Minibinder designs against the PTS system lactose-specific EIIA component of Lactococcus

Target sequence: MANSEVVSFQLISIAGDAMGKLFEAMEASKKCEMTQAHALVQEGKALLNDAHNAQTSLLVADANGEKTDVNVLLIHAQDTLMNTVLAETFVNEMIALNDRINQLEAKLEKLGE

Starting binder: GKSKEERKRELIELILARAKAKSKEAVEMVKFLREELGMDELADKVEKIYEDAIRWLLGIAEKVAKQ

All structures and outcomes here are predictions, with no measured affinities behind them.

1. Leu11Val with Leu33Arg was computed to be highly unfavorable relative to the starting binder. In the binder's first helix, Leu11 had rested against target Val70 and Asn71, while Leu33 grazed target Phe90. The variant could not be placed reliably, so neither the shorter side chain nor the new charge could be singled out.

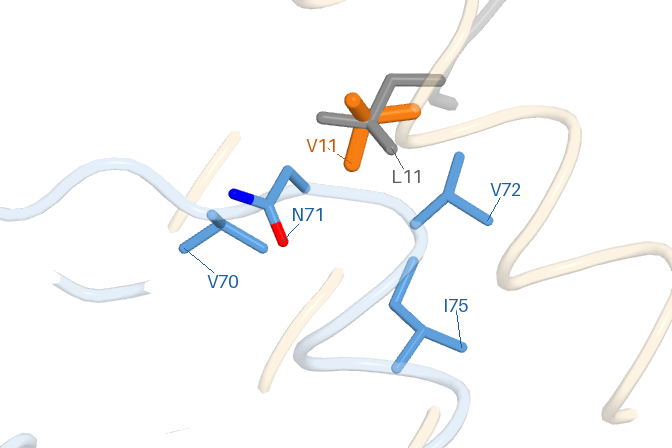
Leu11Val near target Val70, Asn71, Val72 and Ile75, with the old side chain gray, the new one orange and target residues blue. Dashes in these pictures mark polar contacts in a single prediction; the text goes by what most predictions agree on, which may be fewer bonds.

2. Leu33His with Lys63Arg was disfavored by the calculation. Lys63, in the binder's second helix, had formed a salt bridge with target Asp62. Arginine kept the charge and histidine put a polar group near target Phe90, but the binding mode was too uncertain to show what either did.

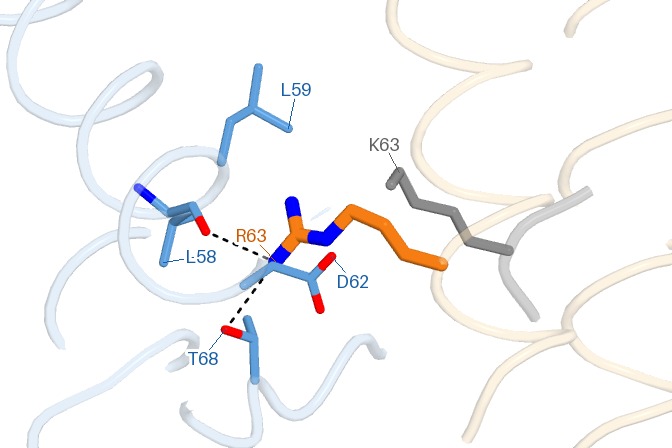
Lys63Arg near target Leu58, Leu59, Asp62 and Thr68.

3. The design carrying Leu11His and Arg18Val was expected to be a weaker binder. It replaced a nonpolar side chain beside target Val70 and removed the charge paired with target Asp79. Again, no dependable pose emerged.

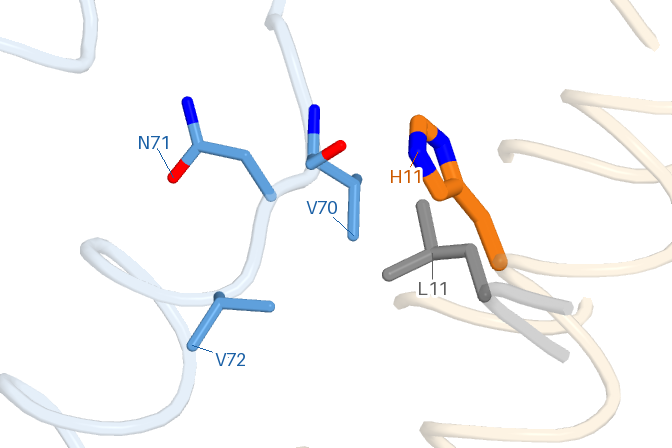
Leu11His near target Val70, Asn71 and Val72.

4. Arg18Leu with Gln67Ser scored about level with the starting binder, which remained the working design. Leu18 gave up the salt bridge to target Asp79 and only brushed Ile75. At the binder's C-terminus, Ser67 lost a faint contact with target Thr68. The salt bridge therefore appeared dispensable in this background.

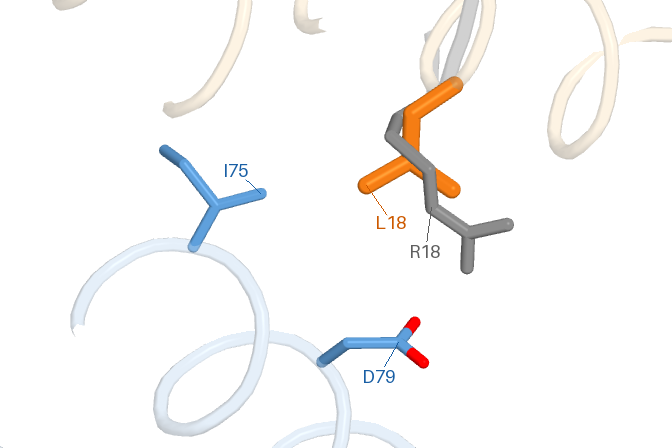
Arg18Leu near target Ile75 and Asp79.

5. Lys45Gly with Ile49Leu was far inferior by the score. In the second helix, Lys45 had lain against target Thr89, and Ile49 against Met82, Val85 and Leu86. Glycine can destabilize a helix and leucine branches differently from isoleucine, but without a reliable pose either explanation was conjecture.

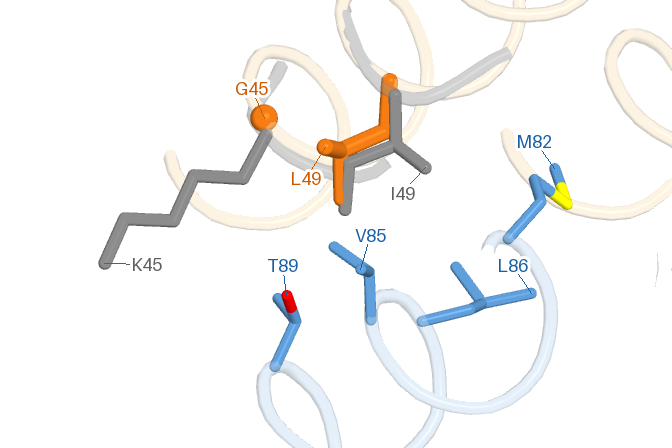
Ile49Leu and Lys45Gly, with the variant laid onto the earlier design's pose, near target Met82, Val85, Leu86 and Thr89.

6. The calculation strongly disfavored Leu42Met with Ile49Ala. Binder Leu42 had met target Phe90 and Glu93, and alanine removed most of the side chain covering the nonpolar patch around target Val85. The complex was again uncertain. Together with design 5, this suggested that Ile49's shape mattered, although it was never changed alone.

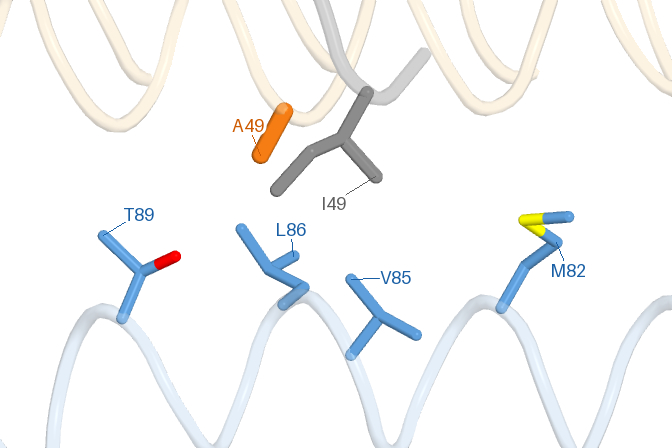
Ile49Ala near target Met82, Val85, Leu86 and Thr89.

7. Lys22Arg with Ala53Tyr was computed to be highly favorable and became the working design. In the first helix, Arg22 kept the salt bridge to target Asp79, while also lying against Met82 and hydrogen bonding to Asn83. In the second, Ala53 had touched only Met82, whereas tyrosine spread across Gln78, Asp79 and Met82 and hydrogen bonded to Asp79's side chain and backbone. Both larger residues plausibly helped by filling this partly polar site.

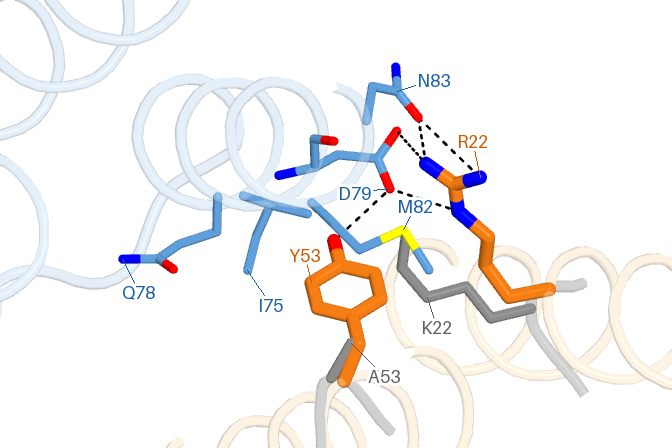
Ala53Tyr and Lys22Arg near target Ile75, Gln78, Asp79, Met82 and Asn83.

8. With Tyr50Leu and Gln67Leu, the design was expected to be a much weaker binder than design 7. Tyr50, in the second helix, had covered target Met82 and Leu86, but neither new leucine held a lasting contact. Binder Arg22 also left Met82, and Ile49 left Leu86. As Gln67 had been only marginally engaged, losing the aromatic ring was the likelier cause.

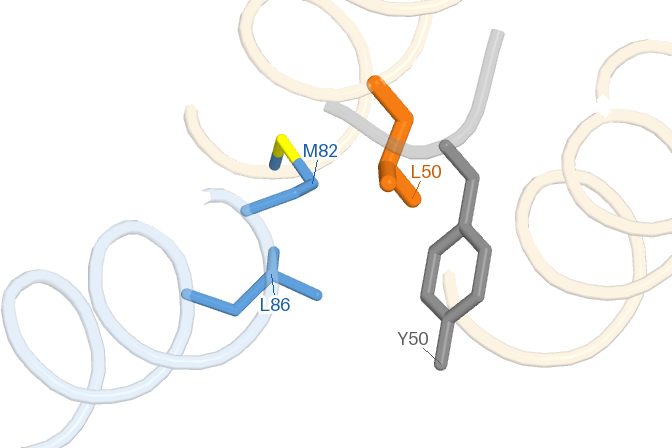
Tyr50Leu near target Met82 and Leu86.

9. Ala26Gly with Ile60Ala was superior by the score, and both were carried into the working design. Binder position 26, in the first helix, had no persistent target contact before or after, while Ala60, in the second, still touched target Val70. Binder Leu11 shifted from Val70 to Val72, Met29 gained Leu86, and Ile49 gained Thr89. Smaller side chains may have let the helices settle differently, though the contacts did not establish this.

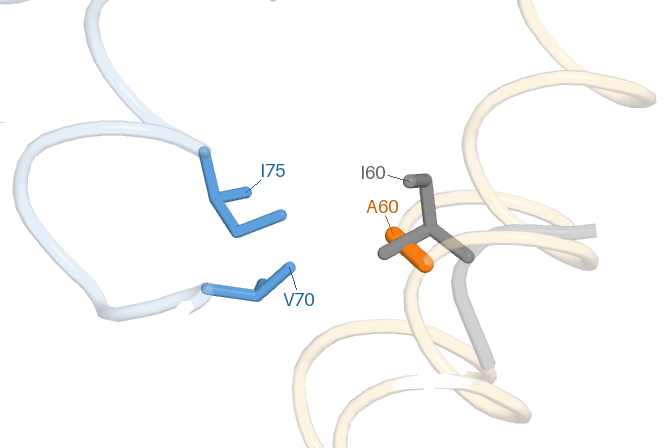
Ile60Ala near target Val70 and Ile75.

10. Leu42Phe with Tyr53Glu was computed to be unfavorable against design 9. Glu53 hydrogen bonded to target Gln78 but put a negative charge close to Asp79, where tyrosine had formed hydrogen bonds, so repulsion probably contributed. Phe42 additionally reached target Thr89, yet binder Lys45 lost that residue, and Met29 and Val46 lost Leu86.

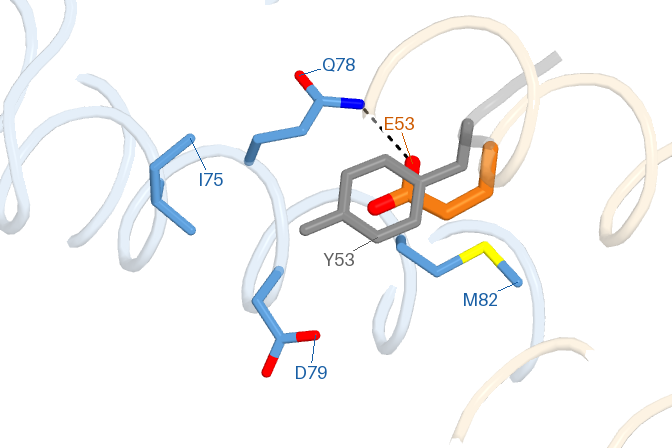
Tyr53Glu near target Ile75, Gln78, Asp79 and Met82.

11. Met39Leu with Tyr53Phe left the score essentially unchanged and was not kept. Phe53 still covered target Gln78, Asp79 and Met82 without the hydrogen bonds, implying that the ring mattered more than the hydroxyl. In the binder's connecting loop, Leu39 lost methionine's contact with target Glu93, apparently at little cost.

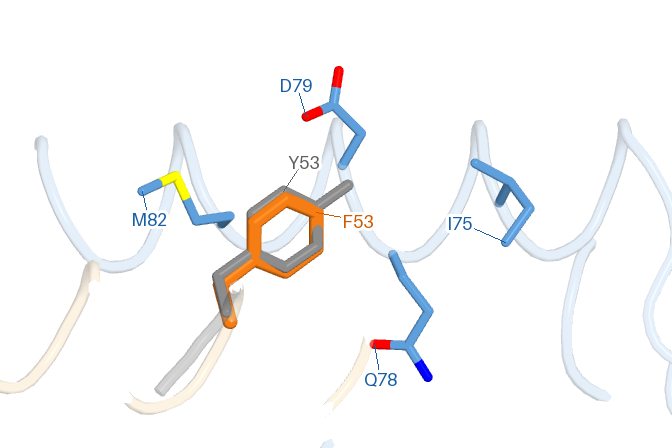
Tyr53Phe near target Ile75, Gln78, Asp79 and Met82.

12. Arg18Tyr with Leu42Phe was strongly disfavored by the calculation. Tyr18 traded the salt bridge with target Asp79 for a hydrogen bond and packing, and Phe42 again reached Thr89. Meanwhile, binder Leu11 lost target Asn71 and Val72, and Met29 lost Leu86. The added bulk may have displaced the first helix.

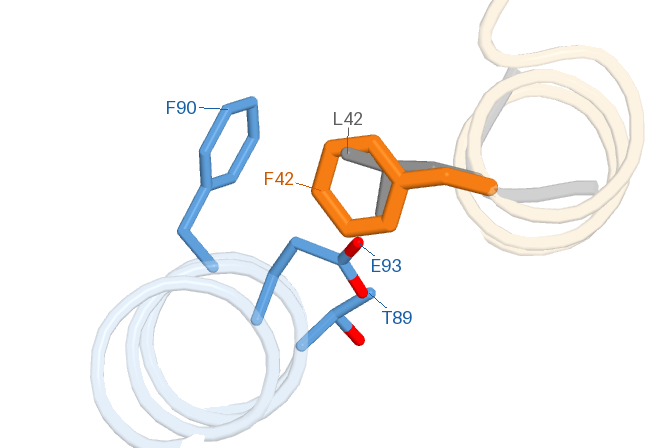
Leu42Phe near target Thr89, Phe90 and Glu93.

13. A weaker binder was expected from Arg22Lys with Met29Val. Arg22 had engaged target Asp79, Met82 and Asn83, whereas lysine merely brushed Asn83. Val29, further along the first helix, was evidently too short to hold target Leu86 and Phe90 as methionine had. Either loss could have contributed.

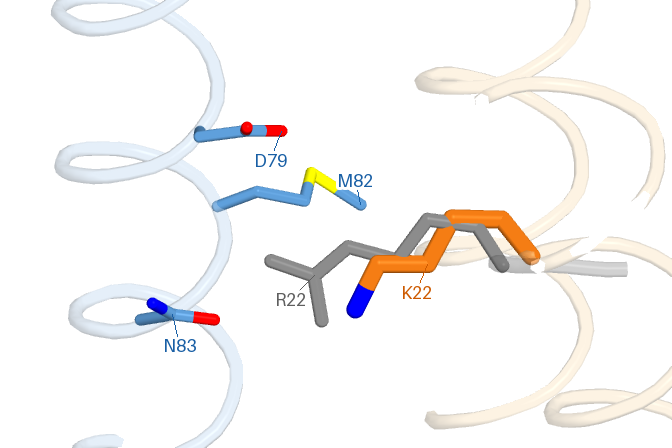
Arg22Lys near target Asp79, Met82 and Asn83.

14. Ala60Phe with Gln67Asn proved far inferior by the score. Phe60 extended beyond target Val70 to Leu74, Ile75 and Gln78, but binder Trp56 lost Leu74 and Ile75 and picked up Gln55, suggesting that the rings competed for space. The shorter Asn67 also lost the contact with target Asp69 and the hydrogen bond to Val70's backbone that Gln67 made in the working design.

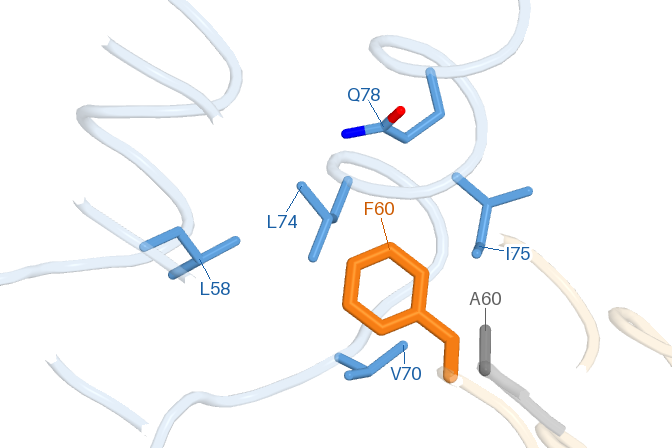
Ala60Phe near target Leu58, Val70, Leu74, Ile75 and Gln78.

15. Leu33Phe with Val46Ile was computed to be roughly neutral, so design 9 stayed in place. Phe33 still met target Phe90, and Ile46, in the second helix, still met Leu86 and Phe90. The extra nonpolar bulk was tolerated but found no new partners, and binder Lys45 and Ile49 slipped off target Thr89.

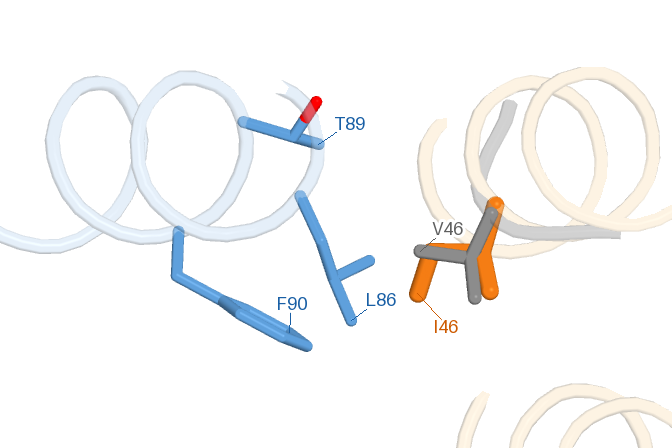
Val46Ile near target Leu86, Thr89 and Phe90.

16. The design with Arg22Asn and Leu42Tyr was expected to bind much more weakly. Asn22 lacked arginine's charge and reach, and only skimmed target Met82. Tyr42 hydrogen bonded to target Thr89 and the backbone of Phe90, but binder Met29 and Leu33 both lost Phe90, and Met29 lost Leu86 too. The new bonds apparently did not offset these losses.

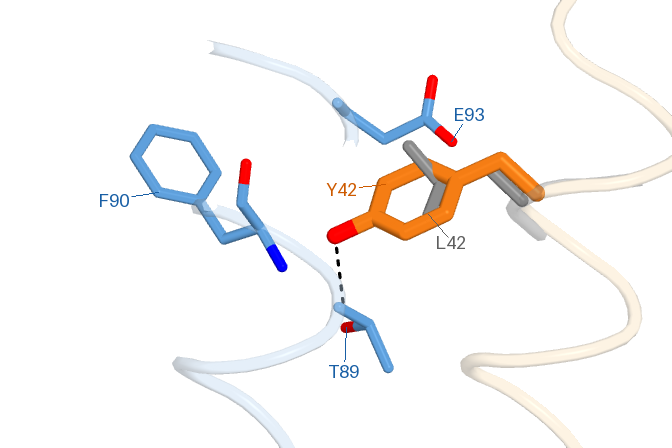
Leu42Tyr near target Thr89, Phe90 and Glu93.

17. Arg22Lys with Gln67Ser was disfavored by the calculation. Lys22 made only glancing contact with target Asp79, Met82 and Asn83, and Ser67 let go of the target loop at Asp69 and Val70. Binder Lys63 also lost its hydrogen bond to the backbone of target Thr68. As in design 13, charge alone seemed a poor replacement for arginine's broad hydrogen-bonding group, though lysine was never tested by itself.

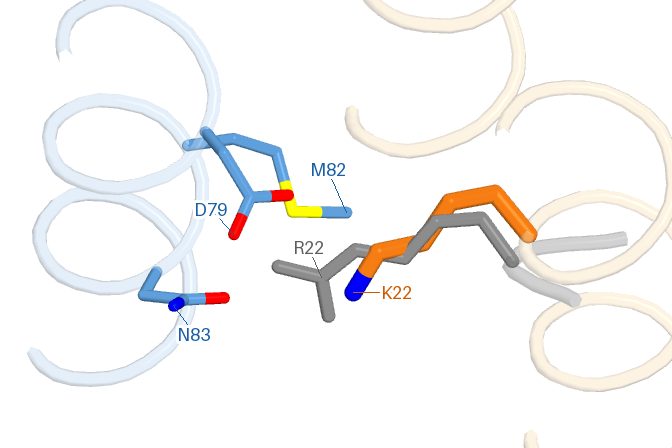
Arg22Lys near target Asp79, Met82 and Asn83.

Design 9 was the best overall, carrying Lys22Arg, Ala26Gly, Ala53Tyr and Ile60Ala. It had a confidently modelled interface and was expected to be a much stronger binder than the starting sequence.

Final binder: GKSKEERKRELIELILARAKARSKEGVEMVKFLREELGMDELADKVEKIYEDYIRWLLGAAEKVAKQ

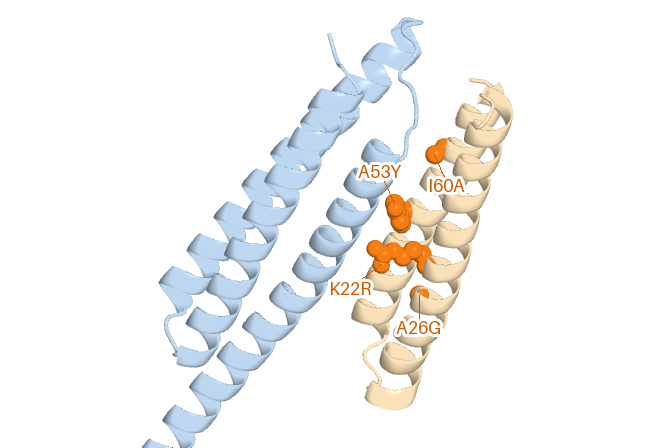
The final complex, with the target pale blue, the binder pale orange and side chains that differ from the start as orange spheres.

Because substitutions came in pairs, the preferences at individual positions were inferred. At the center of the site, around target Asp79 and Met82, the predictions favored arginine at binder position 22 and an aromatic ring, tyrosine or phenylalanine, at 53. The nonpolar stretch from target Met82 to Phe90 was best covered by binder Met29, Leu42, Ile49 and Tyr50, with some latitude in nonpolar size at 33 and 46. At the other end, the favored arrangement had binder Leu11 on target Val72, Trp56 on Leu74 and Ile75, a small residue at 60, Lys63 paired with target Asp62, and Gln67 reaching the target loop.

The predictions argued against an acidic residue facing target Asp79, shorter side chains at binder positions 22, 29, 49 or 50, and aromatic rings at 42 or 60, which gained contacts of their own while other binder residues lost theirs.